The target is the class Ib ribonucleoside-diphosphate reductase assembly flavoprotein NrdI.

Target sequence: MSRQTPVYYYSSASGLVRSFAERLDRPVLDLSVRDVRQSEADGPWVLLTPSYKTGNEANDTIPEAVRRFLRSPVNRRRMVGVMGSGNRNFGRYYQHAARDIAARSGRPVLFEFEIAGTPWDVEECRRVLEDLDVALAAGHHPAA

Starting antibody Fv, numbered sequentially along each chain: VH: EVTLKESGPALVKPTQTLTLTCTFSGFPFNTNGISIGWIRQPPGKALEWLANIGYEDDKYYNPSLKNRLTISKDTSKNQVVLTMTNMDPVDTATYYCARIPRVKGLVWGQGTMVTVSS VL: DIQMTQSPSSLSASVGDRVTITCLASEDISPYLAWYQQKPGKAPKLLIYAFFILKSGVPSRFSGSGSGTDYTLTISSLQPEDFATYYCQQGYSNLLTFGGGTKVEIK

Co-folded model of the target and the binder:
């Protein structure tokens, strides 16, 4: 039985990202919870993050909880992919956090969806994560 | 359930304009980073990307063919149209429509063979 | 634009052999590399995306690895149905490019 790669997510008070994560039928961990944020991932993991709208530099789009989790070199090495939630009304900041984190880490953006995602988005995201589980079980990883 | 079907003429005379239509279904075409595009393959030769169009009408063209290509869409009909001007016998190829997501690889139509001859 | 150099252009191998195909990008494309299999008369079929992720239904003998500019497709034990041409494709740029292809022939 292969390990289901966990998803660590951040969700604002709106709960839209949480709603998507809870539908993925796998372990999901909420980075708004301090004990989760301060923990070390015990293996490969995937980030799910919204992007904040800002007039400032790219780093302003990344939620603070996500930044703190990524301070750990172990967590950074074990991150195998990034997923993004966006709102097309954010213009140039649409999906900026997920894409920026992926670019800096050399990890793929595995999935992108709008707002809370549709049932089609959830089903498609599950398929990508299942494909990832198979690759990781076979010993295939992104290079650090 | 994802389908893309190419339609257009099988035979085109040199100098004429080729118009190809891709009709697709089985996925939402919206702002989730998916584009629809065209790739061709001359008989026995490598794949060559031609053009993409995204939902927000963002368009990209192969630089070597840019002056001959126009891509457009009609989202109400789930259609993408490629126009290629001044056809020449060297443009004889199978033309594929494809869904081009940001992460997953291309999902291809079955292709349509276009022969350019007098 | 980003040039993709694929090698070898062709190879012959026996059933059961380990086959390795390489793809070199003219600049860092990590991790947006895909591999396709194409059989004569058919459209290309996706094998691997994001350089290492097997598409559902693809046999586990196929694997992908690499980073930066250097990427590899491996078939761990070649089967008769693996006779085909293989293509790499970068999706890092908005201007997609394909490798020149590798024709795999069974001895």
């Amino acid at each position: 039985m292969s390990r289901q790669t966990p998803v660590y997510y951040y969700s604002s008070a709106s709960g839209l990202v949480r709603s998507f994560a809870e539908r993925l039928d796998r372990p999901v961990l909420d980075l708004s919870v301090r004990d989760v944020r301060q923990s070390e991932a015990d293996g490969p993991w995937v980030l799910l993050t919204p992007s904040y709208k800002t007039g400032n530099e790219a780093n302003d789009t990344i939620p603070e909880a996500v930044r703190r989790f990524l301070r750990s070199p172990v967590n950074r090495r074990r991150m195998v992919g990034v997923m993004g939630s966006g709102n097309r009304n954010f213009g140039r900041y649409y999906q900026h956090a997920a894409r920026d984190i992926a670019a800096r880490s050399g990890r793929p953006v595995l999935f992108e969806f709008e707002i809370a995602g549709t049932p089609w988005d959830v089903e498609e995201c599950r398929r990508v994560l299942e494909d990832l589980d198979v690759a990781l079980a076979a010993g295939h990883h992104p290079a650090a | 359930e994802v389908t893309l079907k190419e339609s257009g003429p099988a035979l085109v005379k040199p100098t004429q304009t080729l118009t190809l239509t891709c009709t697709f279904s089985g996925f939402p075409f919206n702002t989730n980073g998916i584009s629809i595009g065209w790739i061709r393959q001359p008989p026995g030769k490598a794949l060559e990307w031609l053009a993409n169009i995204g939902y927000e009408d963002d368009k990209y063209y192969n630089p070597s063919l840019k002056n001959r290509l126009t891509i457009s869409k009609d989202t109400s009909k789930n259609q993408v149209v490629l126009t290629m001007t001044n056809m020449d016998p060297v443009d004889t190829a199978t033309y594929y429509c494809a869904r081009i997501p940001r992460v997953k690889g291309l999902v291809w139509g079955q292709g349509t063979m276009v022969t350019v001859s007098s | 634009d980003i040039q993709m150099t694929q090698s070898p252009s062709s190879l012959s191998a026996s059933v059961g052999d380990r086959v390795t195909i390489t793809c070199l990008a003219s600049e860092d494309i990590s991790p947006y590399l895909a591999w396709y299999q194409q059989k004569p008369g058919k459209a290309p079929k996706l094998l691997i995306y994001a350089f290492f992720i097997l598409k559902s239904g693809v046999p586990s003998r196929f694997s992908g690895s690499g980073s930066g500019t250097d990427y590899t497709l491996t078939i761990s034990s070649l089967q008769p149905e693996d006779f085909a041409t293989y293509y790499c494709q970068q999706g890092y740029s908005n201007l997609l490019t394909f490798g020149g292809g590798t024709k795999v022939e069974i001895k």

All structures and binding outcomes here are computed predictions, not measurements.

## Variant 1: VH P101R and K104P

Following VH P101R and K104P in CDR-H3, predicted binding is greatly enhanced. VH P101 has no stable contact, whereas the arginine lies against target F111. VH K104 gives up a salt bridge to target E124 and contact with target V128, which VH V103 now covers. VH T31 loses its hydrogen bonds, but VH R102 is no longer near the like-charged target R99. New packing and a loop reshaped by the relocated proline may explain the gain, though neither change is isolated. This variant becomes the current lead.

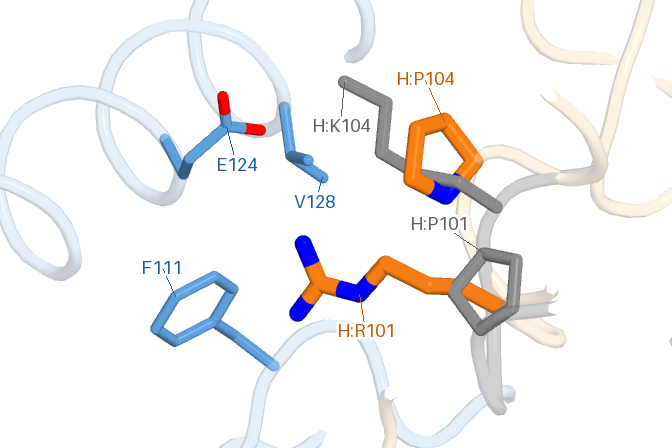
VH P101R and K104P beside target F111, E124 and V128, with old side chains gray, new ones orange and target residues blue. Here and below, any dashes link polar atoms that lie close in one sampled model; only those that persist from model to model count as bonds in the text.

## Variant 2: VL Y49N

Relative to the current lead, VL Y49N is predicted to bind far worse. This framework tyrosine rests against target D131 and hydrogen-bonds to it. Asparagine is probably too short to do the same, but the variant yields no reliable structure to confirm this. Tyrosine stays.

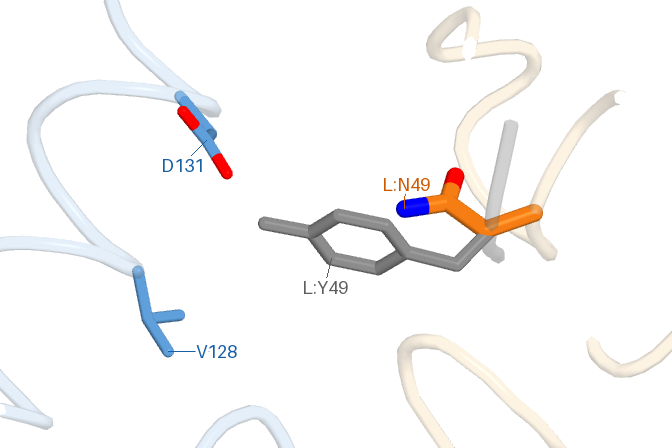
VL Y49N beside target V128 and D131.

## Variant 3: VH G26E

In the model, VH G26E is essentially neutral for binding. The CDR-H1 glycine only grazes target W120, while glutamate forms a hydrogen bond to it through the backbone. That bond does not use the new carboxylate, which may explain the lack of benefit. The change is not kept.

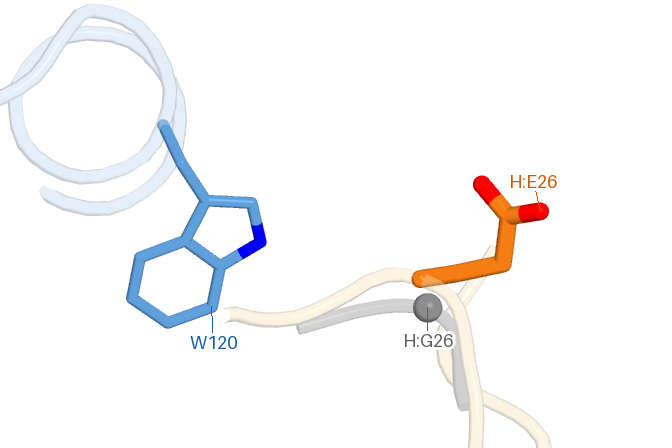
VH G26E beside target W120.

## Variant 4: VH N32S

Introducing VH N32S in CDR-H1 is expected to leave binding intact. Both asparagine and serine sit against target Y94, so the smaller polar residue appears sufficient. The current lead is unchanged.

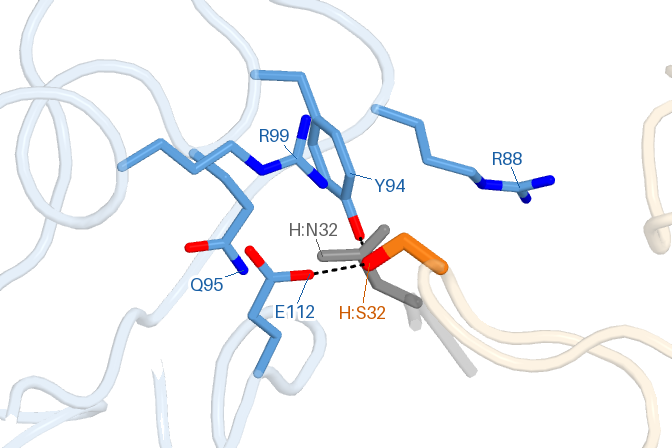
VH N32S among target R88, Y94, Q95, R99 and E112.

## Variant 5: VL Y32M

Following VL Y32M in CDR-L1, modelled binding is enhanced. Tyrosine contacts target P108 and hydrogen-bonds to the backbone of target V109; methionine instead makes nonpolar contact with that valine. Elsewhere, VH N32 gains contact with target R88 and hydrogen bonds to target E114, while VH V103 leaves target V128 and VL S56 loses its backbone bond to target D131. The flexible side chain may let the whole Fv settle differently. The change is carried forward.

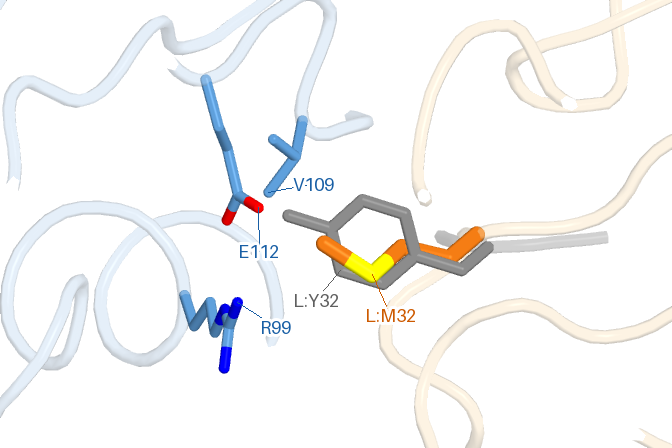
VL Y32M near target R99, V109 and E112, with the old binder superimposed on the new pose.

## Variant 6: VL P31G

Relative to the current lead, VL P31G is predicted to bind better. The CDR-L1 proline rests on target P108, which glycine scarcely reaches, so the benefit probably arises elsewhere. VH D58 gains a salt bridge to target R88, VH P104 meets target V128, and VL D28 replaces VL S30 against target A103. VH N32 loses its backbone bond to target E114, and VH R102 its packing against target R99. Glycine's backbone freedom may permit this rearrangement. This variant becomes the current lead.

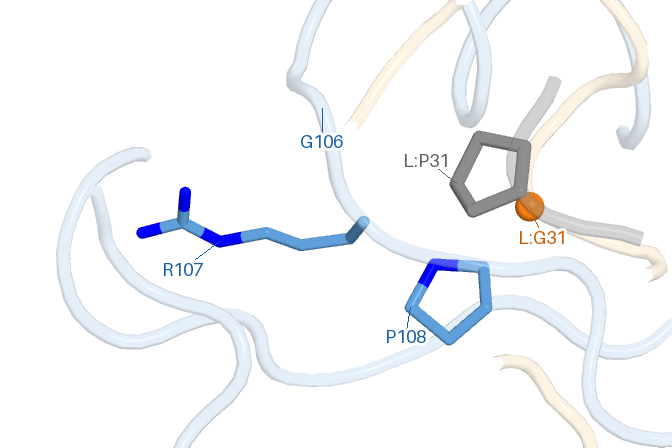
VL P31G beside target G106, R107 and P108.

## Variant 7: VL S30Y and F51V

In the model, VL S30Y with F51V makes little difference to binding. In CDR-L1, tyrosine loses serine's hydrogen bond to the target R99 backbone, but keeps the main-chain bond to target V109 and takes over target A103 from VL D28. In CDR-L2, valine retains target P108 but loses target P142. These and other contact exchanges appear to balance, and neither change is kept.

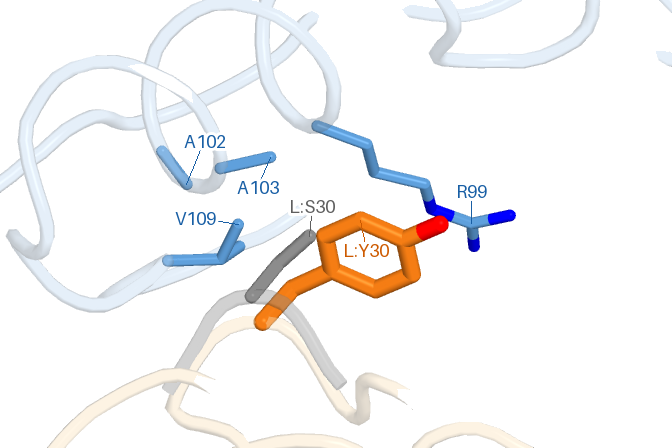
VL S30Y beside target R99, A102, A103 and V109.

## Variant 8: VL F51V

Introducing VL F51V alone is expected to preserve binding. The smaller side chain again loses target P142, while VL A50, L54 and S67 pick up target L110, H140 and G106, respectively. These contacts may compensate for the missing ring. The current lead keeps phenylalanine.

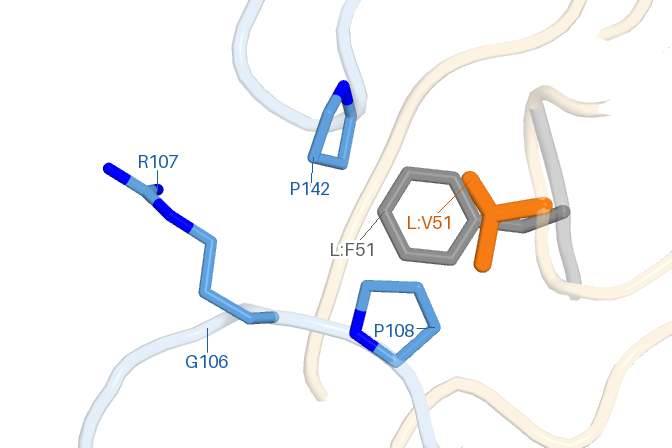
VL F51V beside target G106, R107, P108 and P142.

## Variant 9: VL A50G and F51Y

Following VL A50G and F51Y in CDR-L2, computed binding is essentially unaltered. Glycine largely gives up alanine's contact with target P108. Tyrosine keeps the ring against target P108 and P142 and adds a hydrogen bond to the target G106 backbone. Loss and gain may cancel, and neither change is adopted.

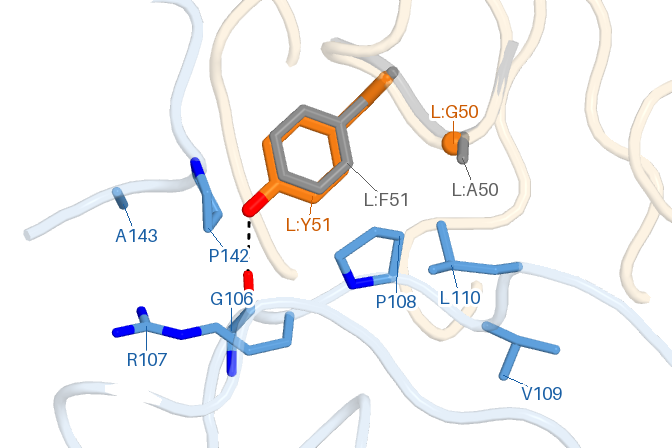
VL A50G and F51Y near target G106, P108, L110 and P142.

## Variant 10: VH T31N

Relative to the current lead, VH T31N is predicted to bind about equally well. This CDR-H1 position trades contact with target D121 for contact with target T118, apparently an even exchange between small polar residues. Threonine stays.

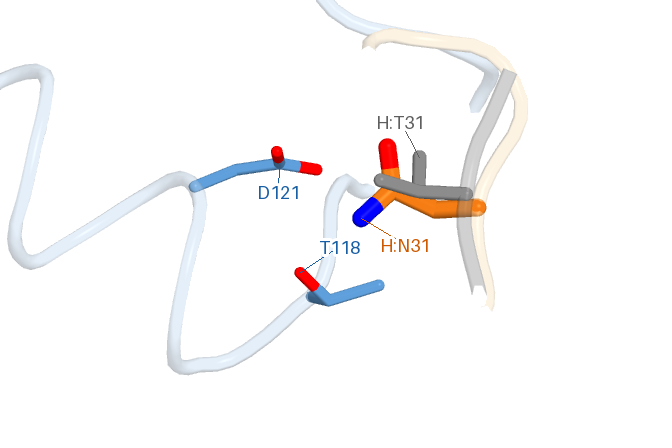
VH T31N beside target T118 and D121.

## Variant 11: VL Y92F

In the model, VL Y92F in CDR-L3 is neutral for binding. Both residues lie against target R99 and hydrogen-bond to it through their backbone, suggesting that the hydroxyl is dispensable. The current lead is unchanged.

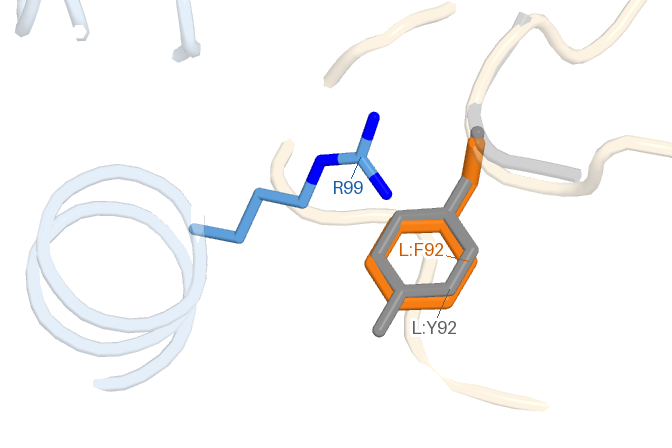
VL Y92F beside target R99.

## Variant 12: VL Y49P

Introducing VL Y49P is expected to lower binding sharply. In the current lead, tyrosine spans target V128 and D131 and hydrogen-bonds to the latter. Proline offers neither the reach nor the hydroxyl and may distort the framework strand, although the variant cannot be placed reliably on the target. The change is dropped.

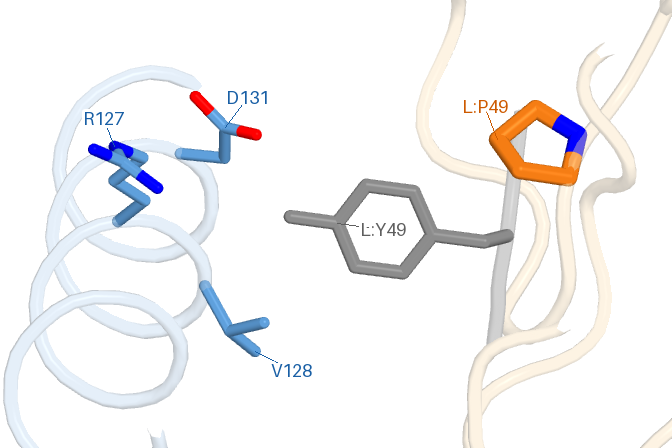
VL Y49P beside target R127, V128 and D131.

## Variant 13: VH P28L and VL F52V

Following VH P28L and VL F52V, predicted binding is reduced. In CDR-H1, leucine preserves proline's contact with target W120. In CDR-L2, valine keeps target P108 and P142 but no longer reaches target L132, H140 or H141. VL S30 also loses its main-chain bond to target V109. Removal of the broad aromatic surface is the likelier cause, but neither change is tested alone. Both are dropped.

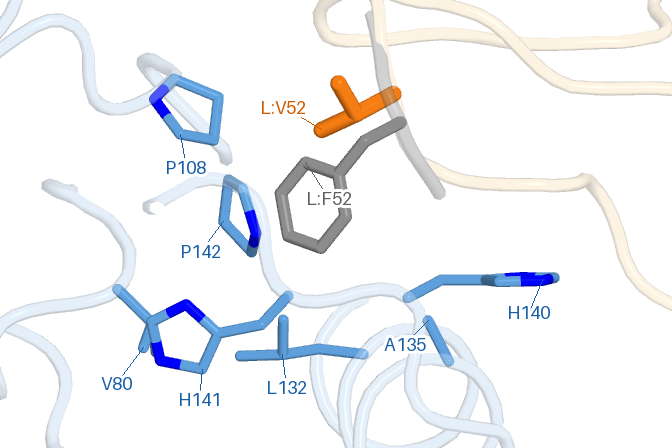
VL F52V among target P108, L132, H140, H141 and P142.

## Variant 14: VH R99N and VL Y49E

Relative to the current lead, VH R99N with VL Y49E is predicted to bind far worse. The first removes the CDR-H3 charge that pairs with target E124. The second replaces the tyrosine on target V128 and D131 with a carboxylate that could repel the aspartate. No trustworthy structure emerges, and the effects cannot be separated, though the other VL Y49 variants suggest that losing tyrosine could suffice. Neither change is kept.

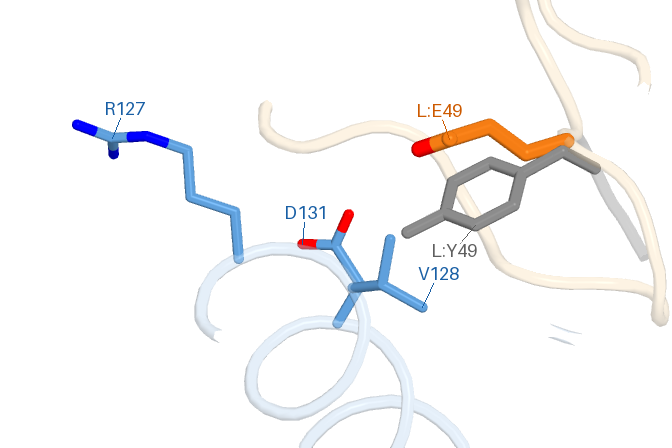
VL Y49E near target R127, V128 and D131, with the variant superimposed on the earlier design's pose.

## Variant 15: VH N32S

In the model, VH N32S, now made alongside VL G31 and M32, is again neutral for binding. Asparagine here touches target R88 and E114, while serine keeps only the latter, so the lost contact seems to matter little. Asparagine stays.

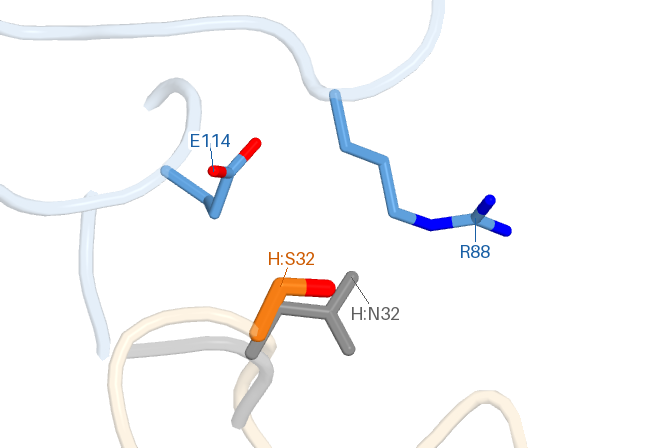
VH N32S beside target R88 and E114.

## Final design and target preferences

The best design carries VH P101R and K104P with VL P31G and Y32M. It is predicted to bind far better than the start, and its interface is modelled with confidence.

Final sequence: VH: EVTLKESGPALVKPTQTLTLTCTFSGFPFNTNGISIGWIRQPPGKALEWLANIGYEDDKYYNPSLKNRLTISKDTSKNQVVLTMTNMDPVDTATYYCARIRRVPGLVWGQGTMVTVSS VL: DIQMTQSPSSLSASVGDRVTITCLASEDISGMLAWYQQKPGKAPKLLIYAFFILKSGVPSRFSGSGSGTDYTLTISSLQPEDFATYYCQQGYSNLLTFGGGTKVEIK

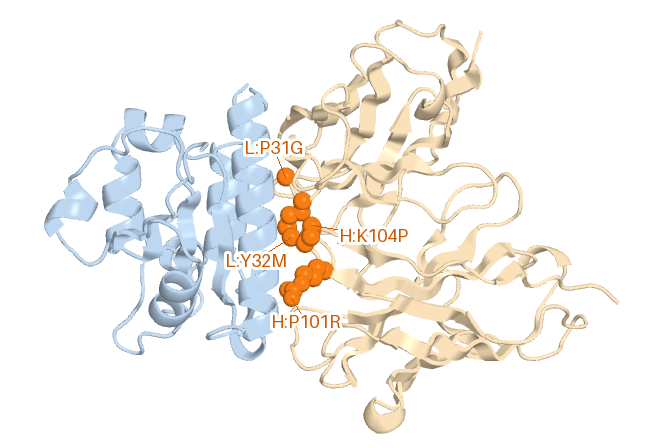
The final complex, with the target pale blue, the binder pale orange and side chains that differ from the start as orange spheres.

On VL, the predictions favor tyrosine at position 49, against target V128 and D131, and probably a large aromatic at 52, against target L132 and the H140–P142 loop. They prefer glycine to proline at VL 31, and methionine to tyrosine at VL 32, beside target V109.

On VH, they favor R101 together with P104. The final interface pairs opposite charges: VH R99 with target E124, VH R101 with target D121 and E124, and VH D58 with target R88. Nonpolar VH V103 and P104 cover target V109, L110 and V128.

VH 26, 31 and 32 and VL 30, 50, 51 and 92 tolerate the changes tried, and an added hydrogen bond does not necessarily improve predicted binding. The predictions argue against replacing VL Y49 and, less certainly because the evidence comes from paired changes, against shrinking VL F52 or neutralizing VH R99.